The target is a gamma-glutamylcyclotransferase AIG2-like domain-containing protein from Burkholderiaceae, possibly just one domain of it. The site spans strand residues around E6–S8, R29–A32, V72, M95 and L105–L108, plus loops at S3–Y5 and T100–A102. All structures and binding outcomes here came from computer prediction, and none was measured in an experiment.

Target sequence: MGSEYEFSYFAYGSNMSVRRLVARLPSARVVATGVVTGYKLAFDKVSKDGSGKCDCEHTGVAGDRVYGVIFVVAGGERAALDRFEGVGTGYEPLMVRVETAAGGLYALTYVATKKQTGLRPYHWYKQHVLVGAREANLPEDYVRAINAVVSLEDPDSARTEKELRIYTAA

Starting nanobody, numbered sequentially like the target: EVQLVESGGGLVQAGGSLRLSCAASGSISNILLSRWYRQAPGKQRELVASISFLGITNYVDSVKGRFTISRDNAENTLYLQMNSLKPEDTAVYYCWDLPLGFISKSYWGQGTQVTVSS

At the start, the binder's CDR1 leucines, L32 and L33, rested on target V31 and V72, and CDR2 covered target V30–A32 and the A101–A102 loop. CDR3 ran alongside target E4–S8, making backbone hydrogen bonds. Every change below is in the binder, and each mutant was built on and compared with the best design so far, which I'll call the reference.

The F53Y+L98Q mutant showed far poorer predicted binding. F53 in CDR2 had packed against target A32, A102 and L105, and L98 in CDR3 against target E6 and V72. Both changes put polar groups into largely greasy contacts, which may have been costly, but no reliable pose emerged to tell their effects apart.

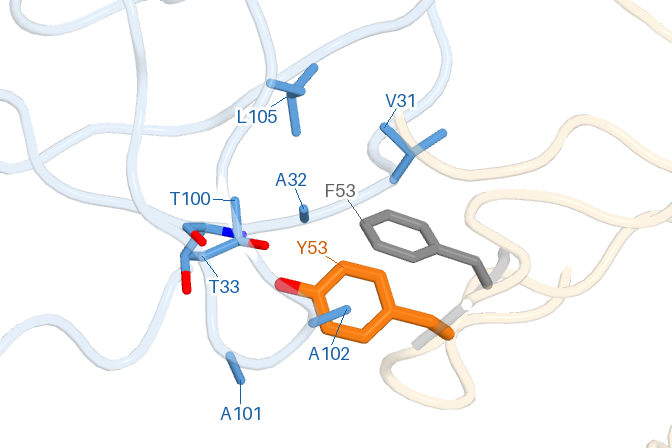
F53Y near target A32, A102 and L105, with the old side chain in gray, the new one in orange and target residues in blue. The close-ups each come from a single predicted structure, whose polar contacts are dashed; a bond that most other predictions lack is treated as absent in the text.

The thing to know about L54W+F102H is that it sharply weakened the modelled interaction. L54 in CDR2 had sat on target A32, A101 and A102. F102 in CDR3 had lain across target M95 and Y106–L108, its backbone bonded to target S8. The mutant's placement was uncertain, so tryptophan's bulk and histidine's polarity both remained suspects.

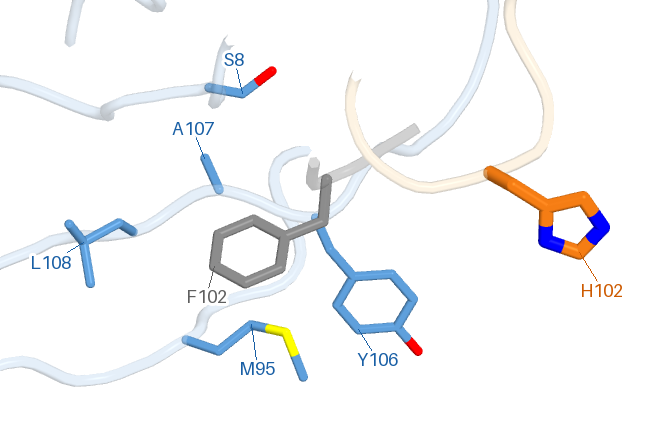
F102H overlaid on the earlier design's pose, with target S8, M95 and Y106–L108.

After L54D+S104T, predicted binding was about unchanged. D54 kept target A32 and traded the other two alanines for hydrogen bonds to the backbone of target V31 and T33. T104 in CDR3 retained the serine's backbone bond to target E6 and added packing there. Meanwhile binder R35 lost its salt bridge to E6 and came close to the like-charged target R29. Gains and losses may have cancelled, and the reference stayed.

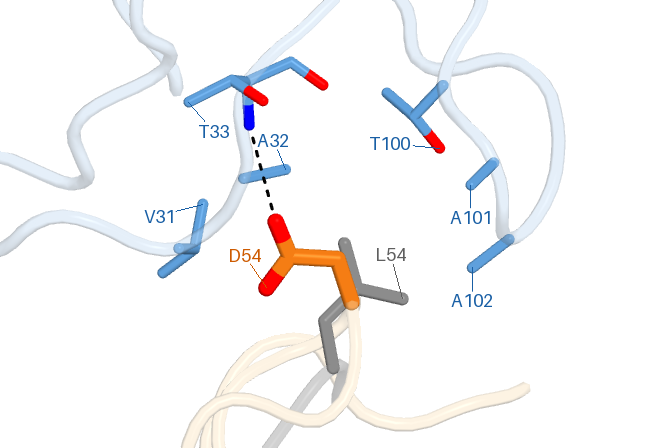
L54D beside target V31, A32 and T33.

In terms of predicted binding, S52N+L98E was a big step backward. S52 in CDR2 had nestled against target V31 and hydrogen-bonded to its backbone, a fit the longer asparagine might not manage. Glutamate at 98 would also bring a negative charge next to target E6. Both ideas are guesses, since the model could not dock this mutant convincingly.

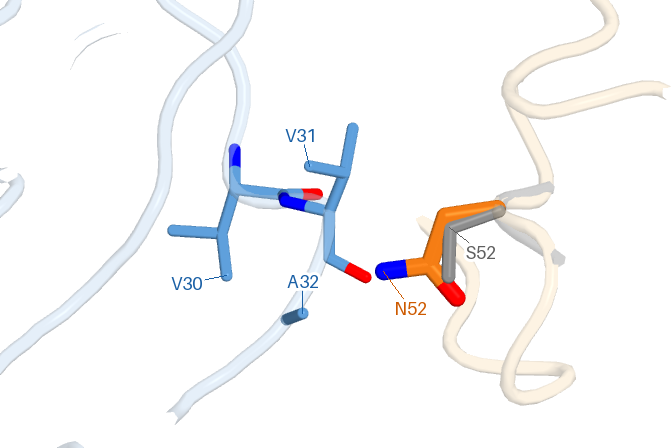
S52N superimposed on the earlier design's pose, next to target V30–A32.

The computed binding call for L32I+S104V was a heavy loss, with no trustworthy pose. L32 had packed on target V31 and V72, and S104 had paired with the backbone of target E6. Both replacements branch close to the main chain, but so did the threonine tolerated at 104 earlier. The old contacts don't explain a drop this large.

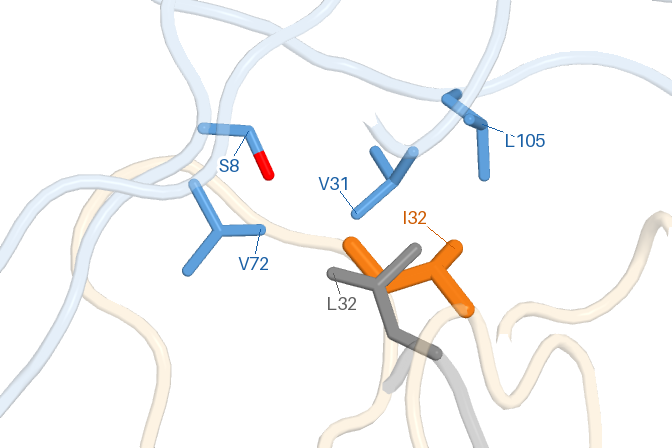
L32I among target S8, V31, V72 and L105.

The L54V mutant showed better predicted binding and became the reference. Valine touched only target A32, where leucine had also reached A101 and A102, and binder R35 drew near target R29. Those contacts alone don't account for a gain. My inference is that a compact side chain settled more easily against this alanine-lined spot.

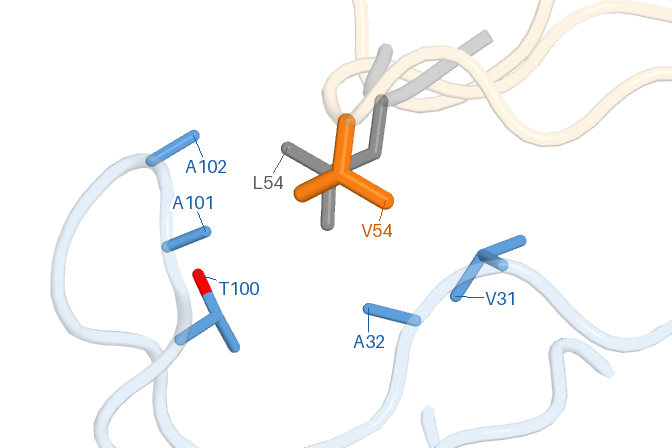
L54V with target A32, A101 and A102.

What stood out about L100R+K105Y, both in CDR3, was that it strengthened the predicted interaction. L100 had no consistent contact in the reference, whereas R100 hydrogen-bonded to the backbone of target A102. K105 had touched target E4 and Y5, with a salt bridge to E4, while Y105 simply packed on Y5. Binder R35 also left the vicinity of target R29, although binder L98 and F102 lost target V72 and Y106, respectively. The new bond or the tyrosine packing could have helped, and both changes were carried forward.

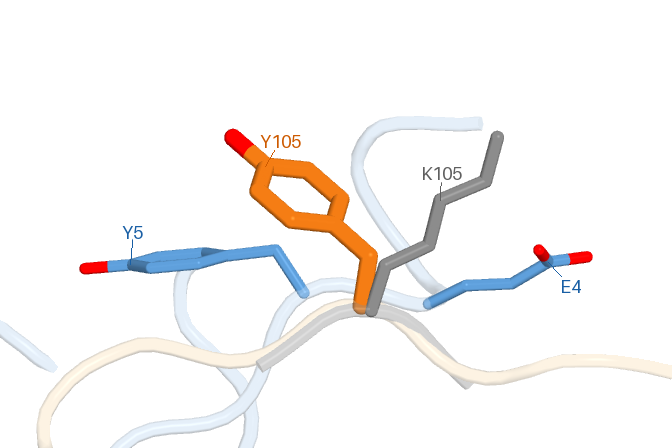
K105Y alongside target E4 and Y5.

Following I56Y+L98K, modelled binding was greatly reduced. I56 in CDR2 had only grazed target V30–A32, and tyrosine packed on V30. K98 stayed against target E6 and hydrogen-bonded to its backbone, and binder R35 regained its salt bridge to E6. However, binder S104 lost its backbone bond to that same glutamate. Possibly the disturbed backbone pairing outweighed the new contacts.

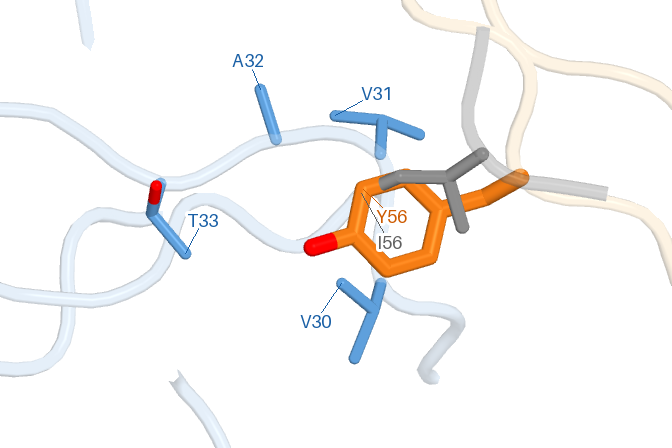
I56Y next to target V30–T33.

As far as predicted binding went, I56T+W96Y fell well behind the reference. I56 had been only in light contact with target V30–A32, as had W96 in CDR3 with target E6. The mutant found no dependable pose, and such faint contacts offer little explanation. One of these residues may have been supporting the binder's own shape.

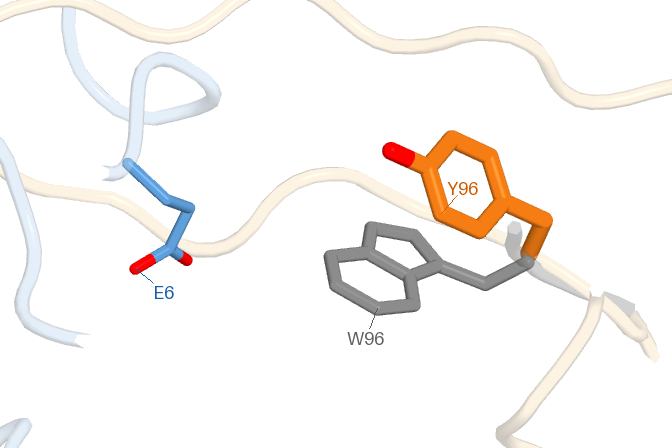
W96Y placed on the earlier design's pose, near target E6.

For F53V, the predicted binding call was essentially no change. The phenylalanine had touched target V31, A32, T100, A102 and L105. Valine kept only A102, while neighbouring binder V54 picked up target A101. The ring's wide footprint therefore seemed dispensable, though the reference stayed as it was.

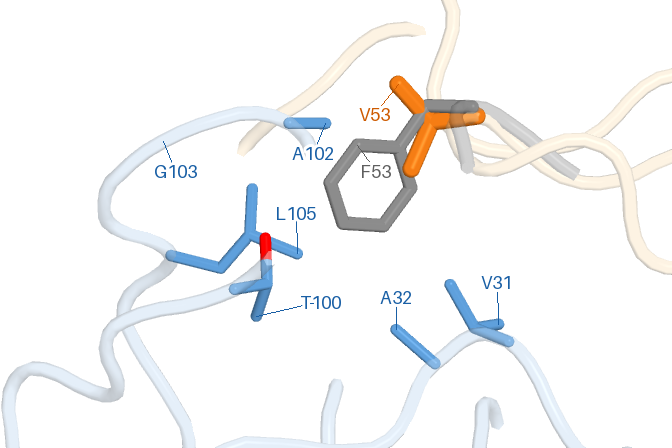
F53V surrounded by target V31, A32, T100, A102 and L105.

The F102M mutant showed about the same computed binding and did not replace the reference. Methionine preserved the backbone bond to target S8 and the packing on target M95 and A107, exchanging target L108 for Y106. A flexible hydrophobic chain apparently served this patch as well as an aromatic ring.

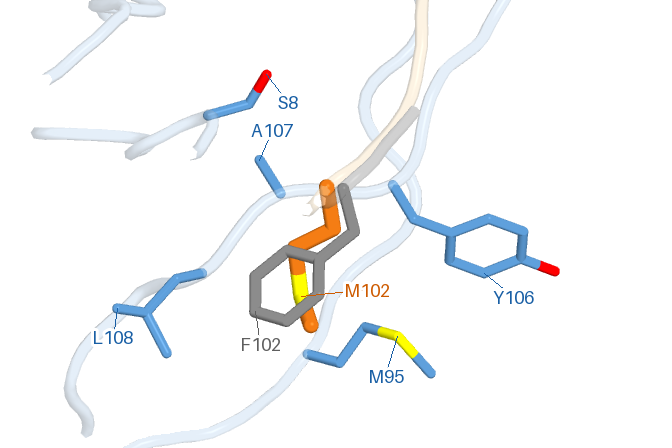
F102M against target S8, M95 and Y106–L108.

The main point about L32R+I103V is that it severely weakened the predicted interaction. L32 had been brushing target S8, V31, V72 and L105, mostly nonpolar surroundings that would offer arginine little. I103 in CDR3 had packed on target Y5, which a shorter valine might reach less well. With no credible pose, I couldn't pin the loss on either.

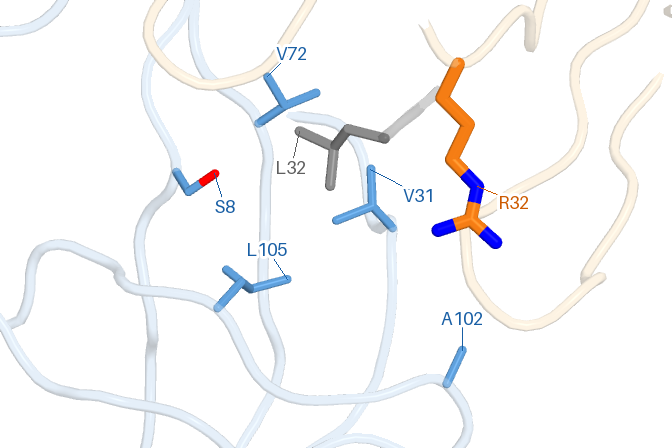
L32R laid over the earlier design's pose, with target S8, V31, V72 and L105.

With F53V+N58S+F102M, predicted binding improved, making this the new reference. V53 again kept only target A102, while M102 held the bond to target S8 and covered target M95 and all of Y106–L108. Position 58 in CDR2 made no lasting contact as either residue. Binder L32, V54 and L98 gained packing on target L105, A101 and V72, respectively, while binder L33 lost target V31. Since F53V and F102M had each been neutral alone, the gain could have come from their combination, an indirect effect of N58S, or both.

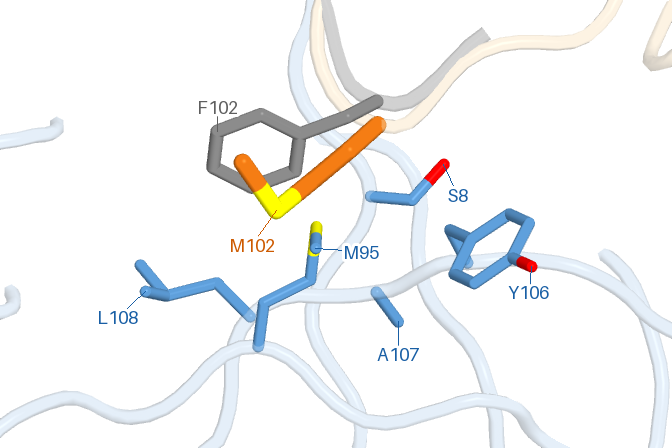
F102M in the triple mutant, with target S8, M95 and Y106–L108.

In modelled binding, V54F was a large step down from the reference. Phenylalanine added target V31 and T100 to valine's contacts with target A32, A101 and A102, and the salt bridge from binder R35 to target E6 returned. But binder V53 lost its hold on target A102. The ring probably crowded this spot, which would also fit the earlier loss with tryptophan and the tolerance of small aspartate.

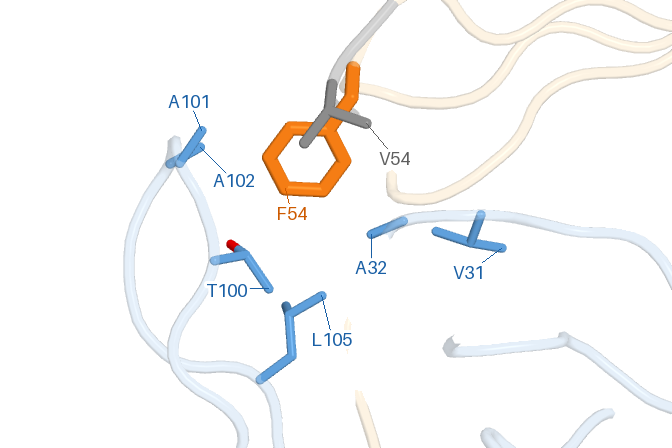
V54F beside target V31, A32 and T100–A102.

The computed call on V53I was no real change in binding, so valine stayed. Isoleucine packed on target A102 just as valine had. Elsewhere, binder I56 gained target V30 and binder M102 lost target L108. The extra carbon seemed to find nothing useful to do.

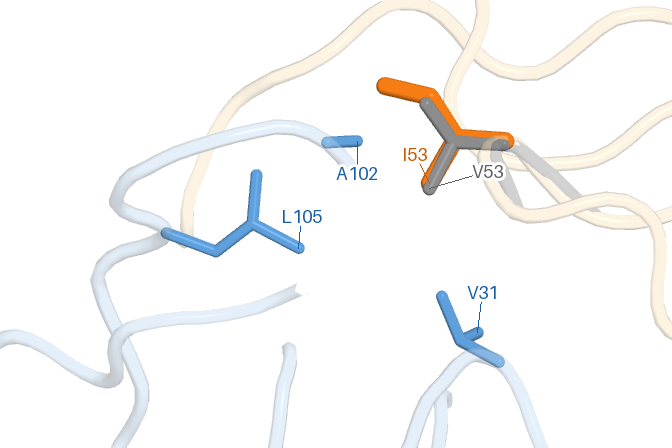
V53I near target V31, A102 and L105.

The L33D+R100V mutant showed better predicted binding and took over as the reference. In CDR1, L33 had packed on target V72, whereas D33 lay against target V31, with no salt bridge. V100 gave up arginine's hydrogen bond to target A102 but kept its packing on target L105, a residue binder L32 stopped touching. That bond was evidently not essential, but the contacts don't reveal why the pair helped.

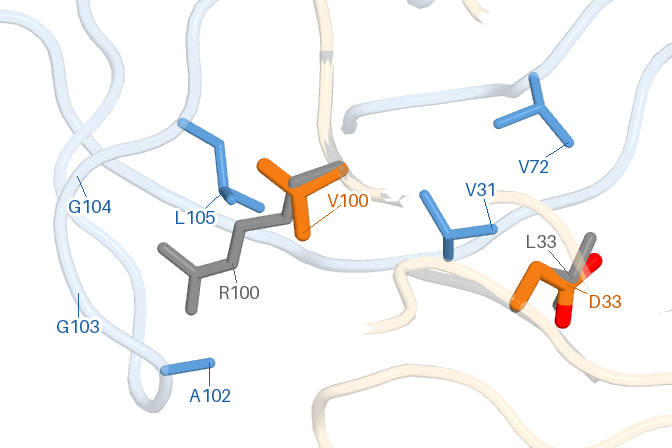
R100V and L33D with target V31, V72, A102 and L105.

That mutant was the best overall, carrying L33D+F53V+L54V+N58S+L100V+F102M+K105Y relative to the start. It was predicted to bind far better than the starting nanobody, with a confidently modelled interface.

Final sequence: EVQLVESGGGLVQAGGSLRLSCAASGSISNILDSRWYRQAPGKQRELVASISVVGITSYVDSVKGRFTISRDNAENTLYLQMNSLKPEDTAVYYCWDLPVGMISYSYWGQGTQVTVSS

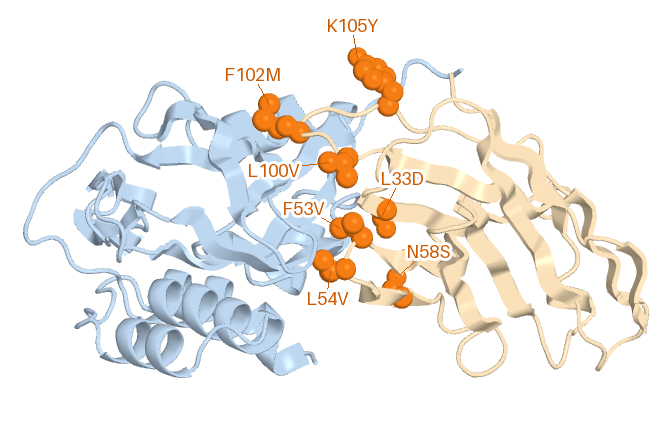
The whole final complex, with the target in pale blue, the binder in pale orange and side chains that differ from the start as orange spheres.

So what does this target want? The predictions favored CDR3 backbone bonds from binder 101, 102 and 104 to target S8 and E6, flanked by hydrophobic packing. That meant methionine or phenylalanine at binder 102 over target M95 and Y106–L108, I103 and Y105 against target Y5, and V100 on target L105. In CDR2, the best design kept S52 bonded to the backbone of target V31. Binder 53 accepted valine, isoleucine or phenylalanine, while 54 did best with compact valine against the target's alanines. In CDR1, L32 rested on target V31 and V72, with aspartate accepted beside it at 33.

The clearest thing the predictions disfavored was a bulky aromatic at binder 54. I would also keep L98, since every mutant with a polar or charged residue there fared far worse, and be cautious with L32 and I56, although all that evidence came from paired changes. Extra contacts and salt bridges were poor guides to predicted binding, as the one from binder R35 to target E6 returned in two much weaker mutants and was absent from the best.